# Designing a minibinder for adenylate kinase

The target is adenylate kinase from Nocardia farcinica.

Target sequence: MRVVLLGPPGAGKGTQAVLLSEKLGVPHISTGDLFRANISQQTPLGREAQKYMDAGDLVPSDVTNRMVEARVNEPDAANGFVLDGYPRTVDQADALEKILGDMNSKLDAVLCFVVPEDTVVERMLARGRNDDTEDVIRNRMRVYREETEPLLDHYDGLVVTVDGVGEVDEVNERALRALGR

Starting binder: MSERERLEERYERAAERFLRDLSRLTALDLAEATLAYGGGDKETAERILERFFAELADTNPRFLDYLRRLGYLGDPEKIKRLIQNLIEIFYGDR

The two are predicted to dock like this:
Amino acid sequence: MRVVLLGPPGAGKGTQAVLLSEKLGVPHISTGDLFRANISQQTPLGREAQKYMDAGDLVPSDVTNRMVEARVNEPDAANGFVLDGYPRTVDQADALEKILGDMNSKLDAVLCFVVPEDTVVERMLARGRNDDTEDVIRNRMRVYREETEPLLDHYDGLVVTVDGVGEVDEVNERALRALGR
Amino acid sequence: MSERERLEERYERAAERFLRDLSRLTALDLAEATLAYGGGDKETAERILERFFAELADTNPRFLDYLRRLGYLGDPEKIKRLIQNLIEIFYGDR
């Protein structure tokens, strides 16, 4: 099973990625782990990423796409994966489709964790961040929706929504049920 | 222990490891922990790291040496972009 995870700030997406990968018996692939592994091992891609980071520049999507390509082609990912933090743009989603297509494969689902805006606002105000107002927090949620909406449209027919409110195990059970498990 | 307390503890451990090792790998771990502690919000995580790095620049000679080796010393805009790029690597929920 090949799954992509999407979710707003505070949804616990990374925690759910680990739990889902364990229950599905496939690797959890995260953007952060890809960068750490390539930098630690000093691969050509890791050295390229370091050059951008040291210069204070964003790492181009081409570098990230190539890291994902290498990772999903490893033997332990032959039966699927849980992909976390990628894709983040439609261009990256197109790249992923080509990568999987070259493997005669495709995504099975895009799991989108949903947390109501009012819940996010309540949580963020309760944290005691004195720089954040309700208006600032709602604007950040608007930005999240605007950035994610093109991906949801791109993946129409694959998107499965999961209520992200609740205890870790409760949310995990909902996610597994959403995947038919 | 509450979710917030767990995330704060994770952030504190990542900050301690960064101070001990001062490397790209511990900076990545710190950025990830900071983003989680900030509720997945990019701007919140950036402000937390900006404050942390500012405190280190005032108090920690090893951190200044680290910035010097990277070519960042005396360039506050480059340091700001470093923080933004570190957070961007882990910003996966939008």

All structures and effects on binding described here are computed predictions, not laboratory measurements.

## The binder's central loop and C-terminal end

Problem: The starting binder is the first reference, the design to beat. What does D41I do in its central loop?

Solution: It brings a large predicted loss. Binder Asp41 forms a salt bridge with target Arg140, which isoleucine cannot do, and the candidate has no reliable placement. The loop probably prefers a charged partner for that arginine.

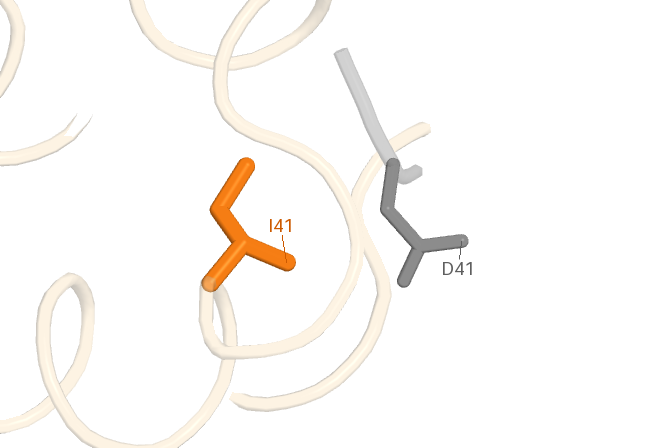
D41I, with the old binder overlaid on the new pose: old side chain gray, new one orange, and no target residue (otherwise blue) near enough to draw. These views use one predicted model apiece and draw its polar contacts as dashes; the description keeps to bonds found in a majority of the models.

Problem: How do L82S and E88Q in helix 5 fare with Y91F in the tail?

Solution: They are predicted to be very damaging, leaving the pose uncertain. In the reference, binder Leu82 grazes target Met53, binder Glu88 pairs with target Arg88, and binder Tyr91 hydrogen-bonds to target Glu147. Losing the bulk, the charge or the hydroxyl could each matter.

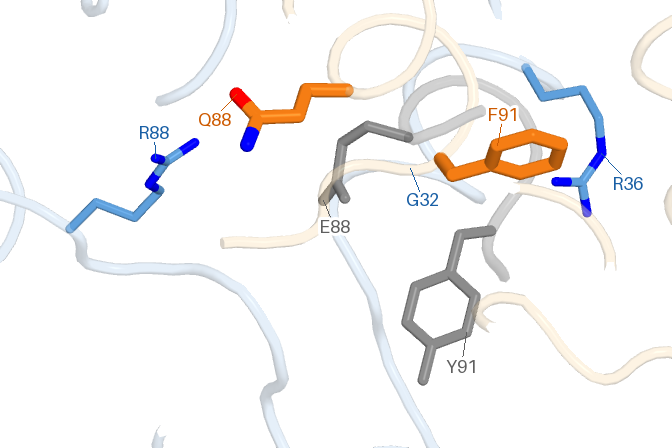
Y91F and E88Q, overlaid near target Gly32, Arg36 and Arg88.

Problem: What if Y91F comes with G40E in the central loop and K78R in helix 5?

Solution: This is computed to be unfavorable. Binder Gly40 and Lys78 originally just brush target Pro9 and Ala55, respectively. Without a dependable new pose, the contacts cannot identify the cause.

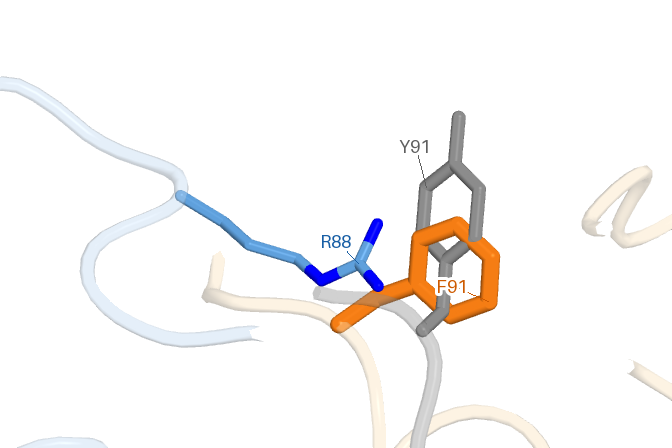
Y91F, overlaid beside target Arg88.

## Around target Thr31, Met53 and Asp54

Problem: What follows from the loop mutation Y72M?

Solution: A slight predicted gain makes this the reference. Binder Tyr72 hydrogen-bonds to the backbone of target Met53 and Asp54, whereas methionine simply rests against Asp54. Binder Ile89 gains a backbone hydrogen bond to target Thr31, which may compensate.

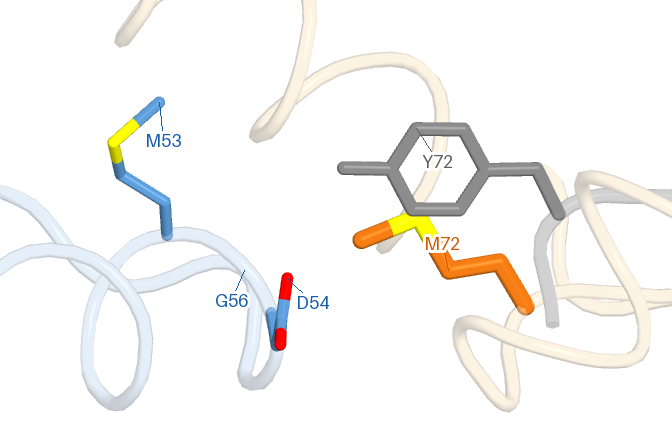
Y72M beside target Met53, Asp54 and Gly56.

Problem: How do L28M in helix 2, R81K in helix 5 and D93Q in the tail perform?

Solution: They are computed to be strongly unfavorable, and the binder's placement becomes doubtful. In the reference, binder Leu28 skims the target, Arg81 hydrogen-bonds to the backbone of target Gly56, and binder Asp93 bonds to target Thr31 and Gly32. The shorter lysine may not reproduce arginine's bond, but its effect is not isolated.

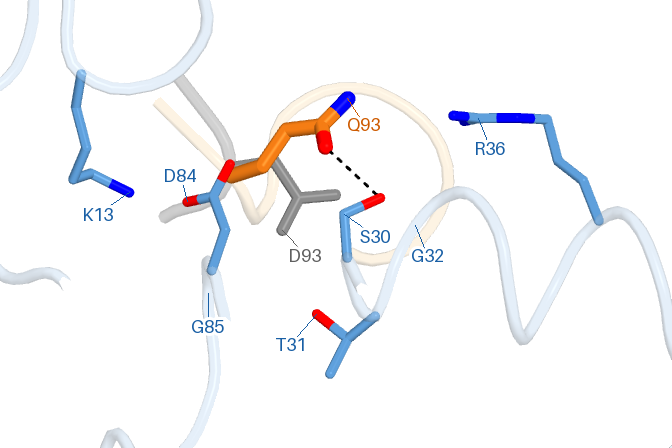
D93Q among target Thr31, Gly32 and Asp84.

Problem: And L28M with R24I in helix 2 and L70R in helix 4?

Solution: The predicted gain is large, and all three enter the reference. Binder position 24 trades a salt bridge with target Asp54 for packing against target Met53, while binder Arg70 takes over that bridge, where leucine had little contact. Binder Met28 settles against target Phe35 and Arg36. The combination plausibly adds hydrophobic contact without leaving the aspartate unpaired.

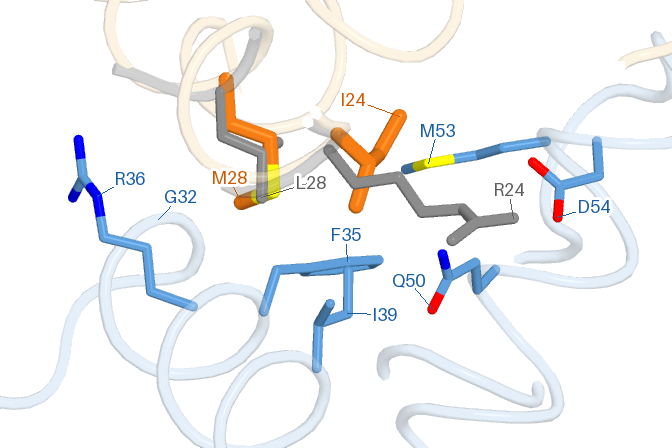
L28M and R24I with target Phe35, Arg36, Met53 and Asp54.

Problem: What comes of D29W in helix 2, D41W in the central loop and R70N in helix 4?

Solution: A large predicted loss follows, with no trustworthy pose. The salt bridges from binder Asp29 and Arg70 to target Arg36 and Asp54 become impossible, and tryptophan replaces the aspartate beside target Arg140. Both lost charges and added bulk may contribute.

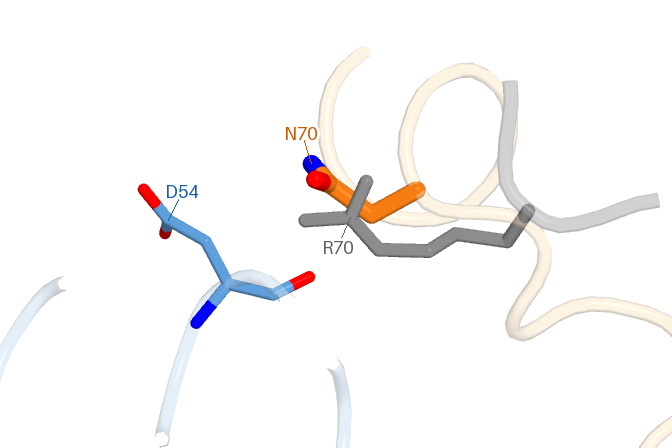
R70N, overlaid beside target Asp54.

## The binder's tail near target Arg88 and Glu147

Problem: How does G38L in helix 2 combine with L82S and Y91F?

Solution: The set is predicted to be very damaging. Binder Leu38 engages target Arg129 more closely than glycine did, and binder Phe91 keeps the backbone bond to target Arg88. However, the pose shifts, and binder Lys78 and Arg81 lose their packing against target Gly56. The smaller Ser82 may support helix 5 poorly.

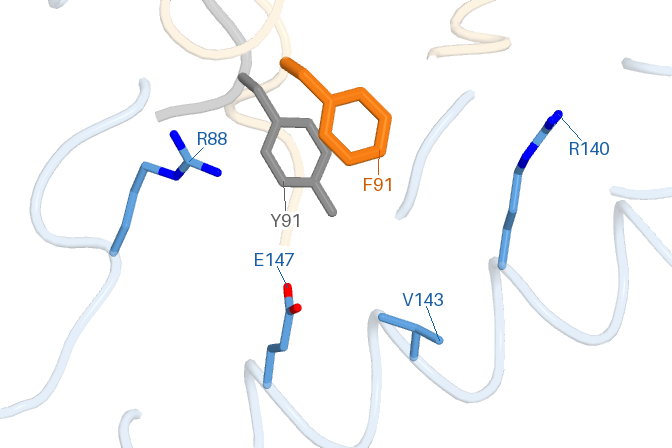
Y91F with target Arg88, Arg140, Val143 and Glu147.

Problem: What does Y91K do alone?

Solution: It is computed to be unfavorable. Lysine gains a salt bridge with target Glu147 but loses the backbone bond to target Arg88, and binder Asn85 releases target Met53 and Val59. The new charge pair apparently cannot repay these losses.

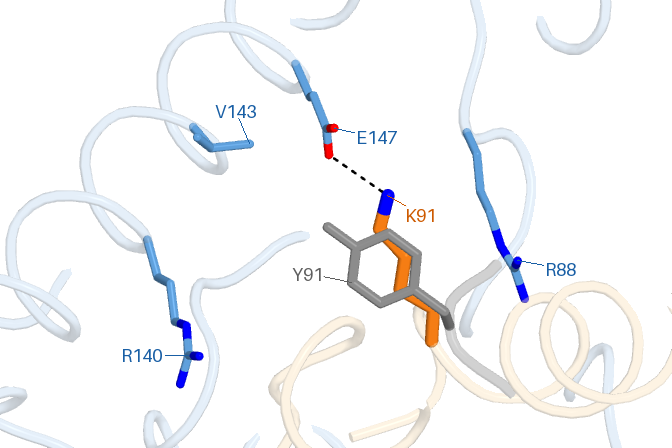
Y91K near target Arg88 and Glu147.

Problem: What about T44I in helix 3 with G92E and R94Q in the tail?

Solution: They are predicted to be tolerated, and the reference stands. Contacts increase at previously peripheral positions: binder Ile44 meets target Asp131, binder Glu92 reaches target Lys13 and Arg88, and binder Gln94 grazes target Pro9. Repulsion between the new glutamate and target Glu147 may offset any benefit.

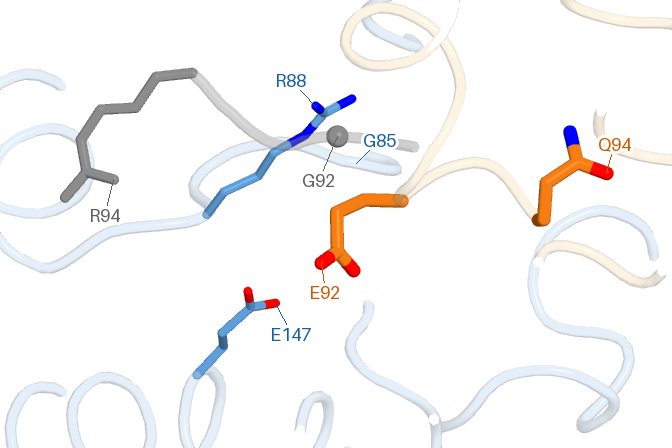
G92E and R94Q, overlaid near target Gly85, Arg88 and Glu147.

Problem: How does the tail respond to Y91D?

Solution: The result is a predicted loss. The backbone bond to target Arg88 disappears, and the aspartate sits near target Glu147, where like charges probably repel.

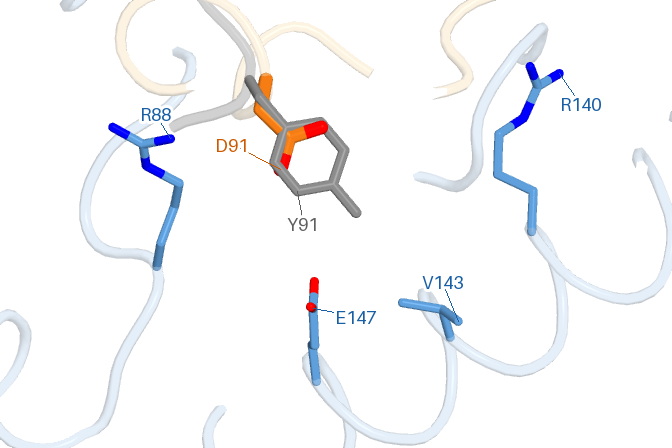
Y91D near target Arg88 and Glu147.

Problem: What happens when Y91H accompanies K78V and L82F in helix 5?

Solution: The candidate is computed to be unfavorable. Binder His91 bonds to target Arg88 and Glu147, and binder Phe82 presses against target Met53. Yet binder Val78 loosens from target Gly56, while binder Ile24 and Met72 lose packing against target Met53 and Asp54. These losses may outweigh the additions.

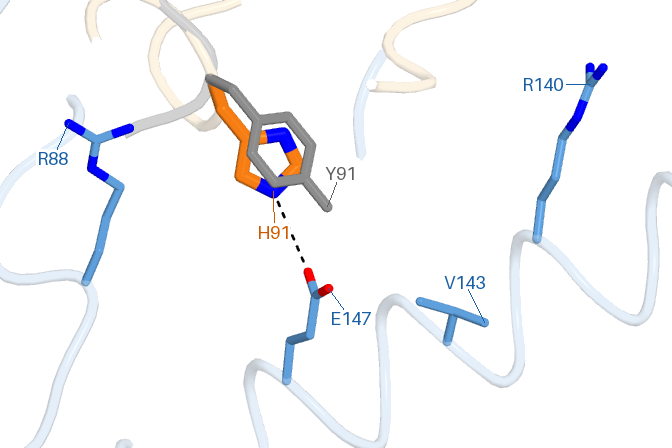
Y91H with target Arg88, Val143 and Glu147.

## The target's Arg127 to Asp131 stretch and Thr31 region

Problem: What is the effect of R4S and L7Q in helix 1 with E32Q in helix 2?

Solution: They are computed to be neutral and are not kept. Binder Ser4 retains contact with target Arg127 and bonds to the backbone of target Ala126, while binder Gln7 loosens from that arginine. Binder Gln32 replaces a salt bridge to target Arg36 with a hydrogen bond, suggesting that this binder charge is dispensable here.

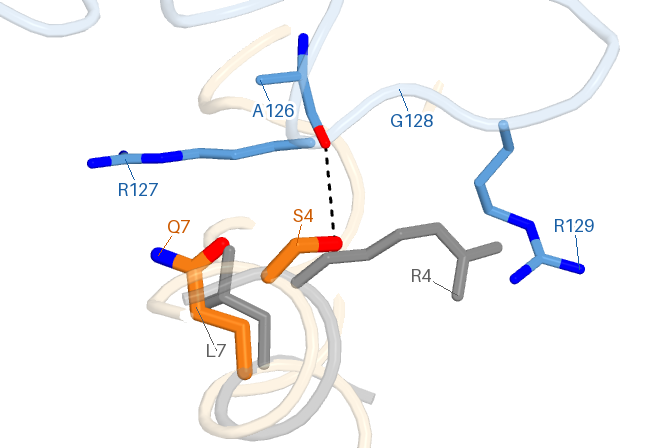
R4S and L7Q beside target Ala126, Arg127, Gly128 and Arg129.

Problem: How do G38A in helix 2, T44E in helix 3 and D93Q in the tail fare?

Solution: They are predicted to be advantageous and join the reference. Binder Asp93 only brushes target Arg88, but glutamine hydrogen-bonds to target Thr31 and Gly32 and lies against target Asp84. Binder Ala38 makes little contact and Glu44 approaches the like-charged target Asp131. The neutral amide is thus the likeliest contributor, though it is not isolated and also appeared in a losing combination.

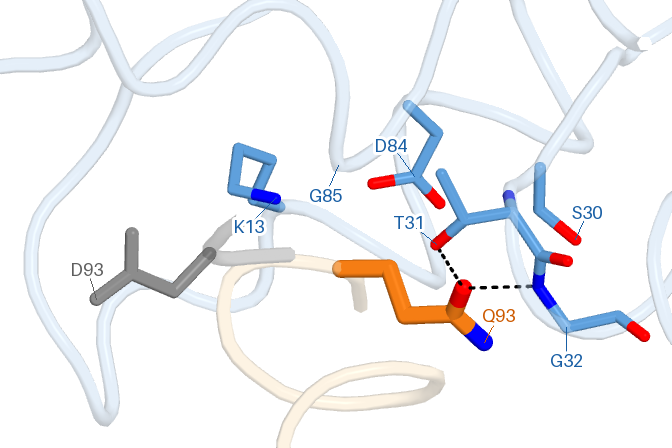
D93Q, overlaid among target Thr31, Gly32 and Asp84.

Problem: What do R4E in helix 1 and E77P and I89F in helix 5 produce?

Solution: They produce a large predicted loss. Binder Glu4 pairs with target Arg127 and Arg129, and binder Phe89 adds target Val59 to isoleucine's contacts, but binder Lys78 and Arg81 lose their hold on target Gly56. Proline, though off the interface, may distort helix 5, or phenylalanine may displace it.

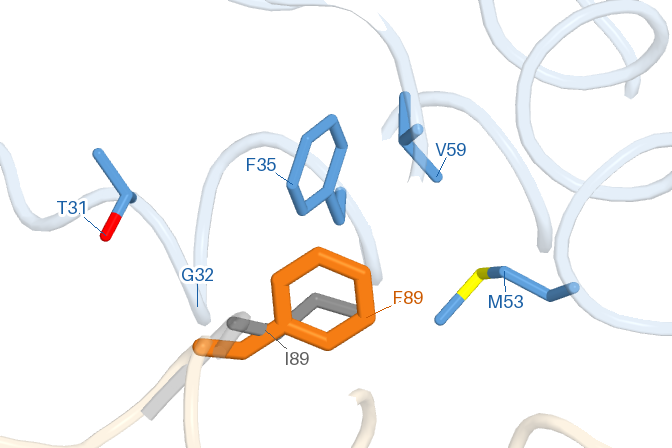
I89F with target Thr31, Phe35, Met53 and Val59.

Problem: How does the loop mutation M72I work with Y91E and R94F in the tail?

Solution: The trio is predicted to be tolerated, leaving the reference unchanged. Binder positions 72 and 94 remain marginal. Binder Glu91 exchanges tyrosine's hydrogen bonds for salt bridges to target Arg88 and Arg140, perhaps balancing repulsion from target Glu147. The shorter aspartate made no such bridges.

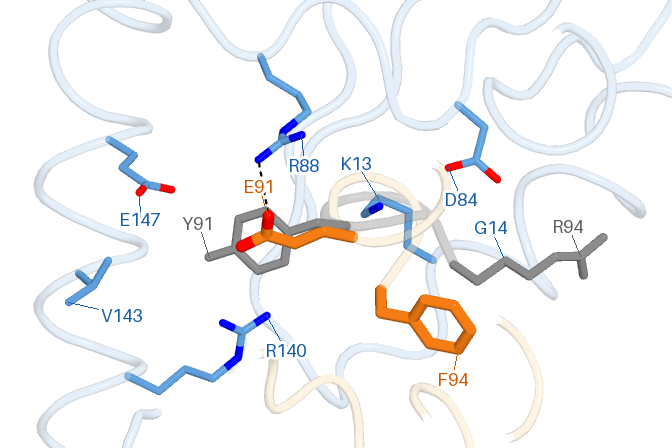
Y91E and R94F with target Lys13, Arg88, Arg140 and Glu147.

Problem: What does R4Y alone do in helix 1?

Solution: It brings no clear predicted change and is not retained. Arginine lies against target Arg129, whereas tyrosine only skims it and target Arg127. That packing seems to matter little.

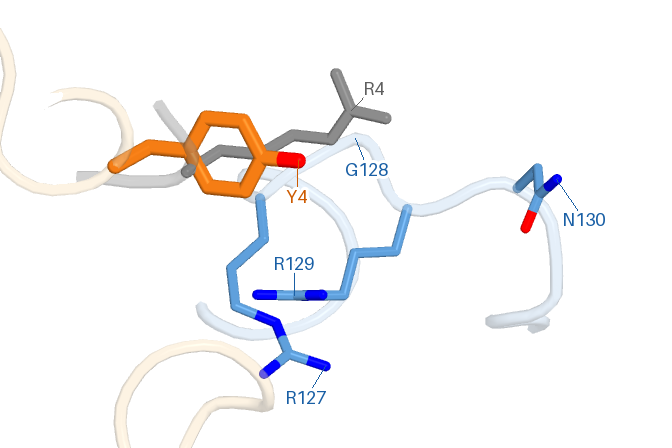
R4Y beside target Arg127, Gly128, Arg129 and Asn130.

## Binder helix 2 and the tail's tip

Problem: What results from D29Y in helix 2 with Q93K and R94W in the tail?

Solution: This is computed to be strongly unfavorable. Binder Tyr29 touches target Arg36 without aspartate's salt bridge. Binder Lys93 loses the bonds to target Thr31 and Gly32 and brings positive charge near that same arginine. The new contact of binder Trp94 with target Pro9 apparently cannot compensate.

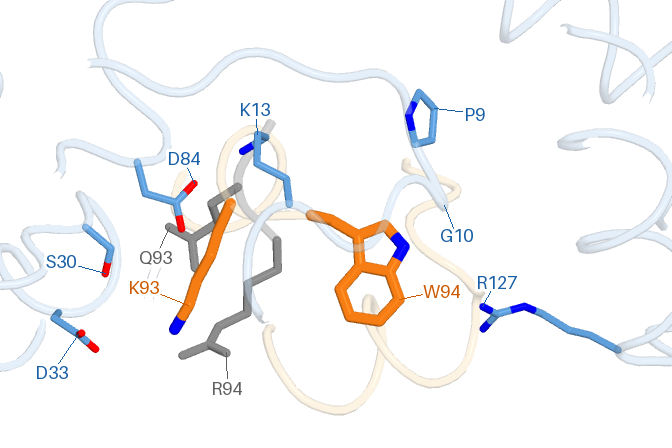
Q93K and R94W among target Pro9, Lys13, Ser30 and Asp84.

Problem: How do I24N in helix 2, I48D in helix 3 and L82F in helix 5 fare?

Solution: They are predicted to be damaging. Binder Asn24 bonds to target Asp54 but gives up isoleucine's contacts with target Ile39 and Gln50. Binder position 82 moves from target Met53 to Gly56. Poorer hydrophobic packing may outweigh the new salt bridge between binder Asp48 and target Arg129.

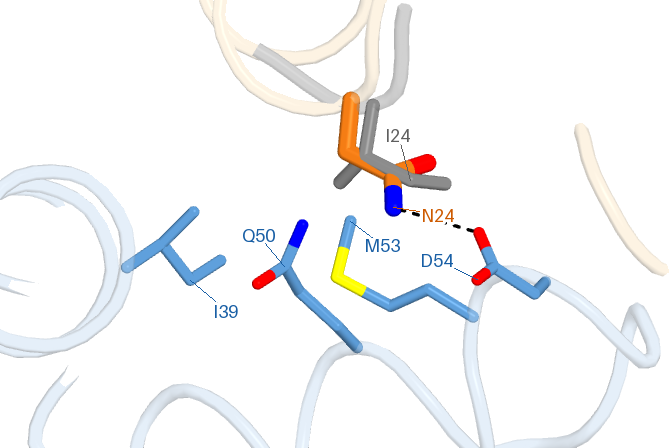
I24N with target Ile39, Gln50, Met53 and Asp54.

## The whole interface

The best design carries R24I, L28M, G38A, T44E, L70R, Y72M and D93Q. It shows a large predicted gain over the start, with a confidently modelled interface.

Final binder: MSERERLEERYERAAERFLRDLSILTAMDLAEATLAYAGGDKEEAERILERFFAELADTNPRFLDYLRRRGMLGDPEKIKRLIQNLIEIFYGQR

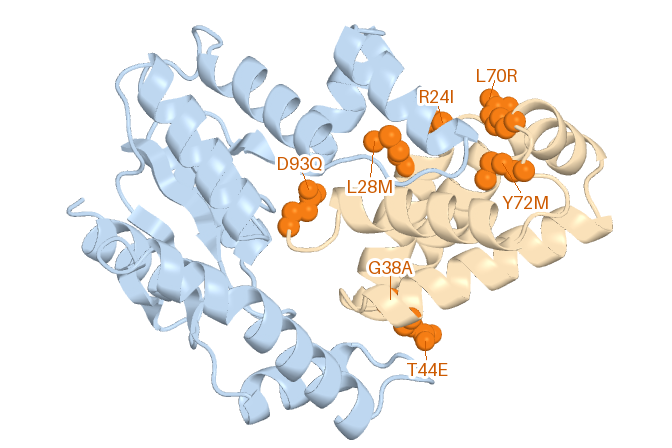
The final complex, with the target pale blue, the binder pale orange and side chains that differ from the start as orange spheres.

The predictions favor hydrophobic side chains at binder positions 24, 25, 28, 82, 89 and 90, covering the target surface around Phe35, Arg36, Ile39 and Met53. Around these they favor complementary charges: binder Asp29 with target Arg36, binder Asp41 with target Arg140, binder Arg70 with target Asp54, and binder Glu88 with target Arg88.

They also favor polar side chains that reach the target's backbone: binder Arg81 and Asn85 along target Gly56 to Val59, and binder Gln93 at target Thr31 and Gly32. No replacement tried improves on binder Tyr91, although glutamate is tolerated in combination. Binder positions 4 and 94 appear more permissive.

Since most mutations come in groups, the cautions are largely inferences: avoid hydrophobic replacements for binder Asp29 and Asp41, serine or phenylalanine at 82, lysine or aspartate at 91, and proline in helix 5. An extra salt bridge is not expected to help if it disturbs the packing around target Met53 and Gly56.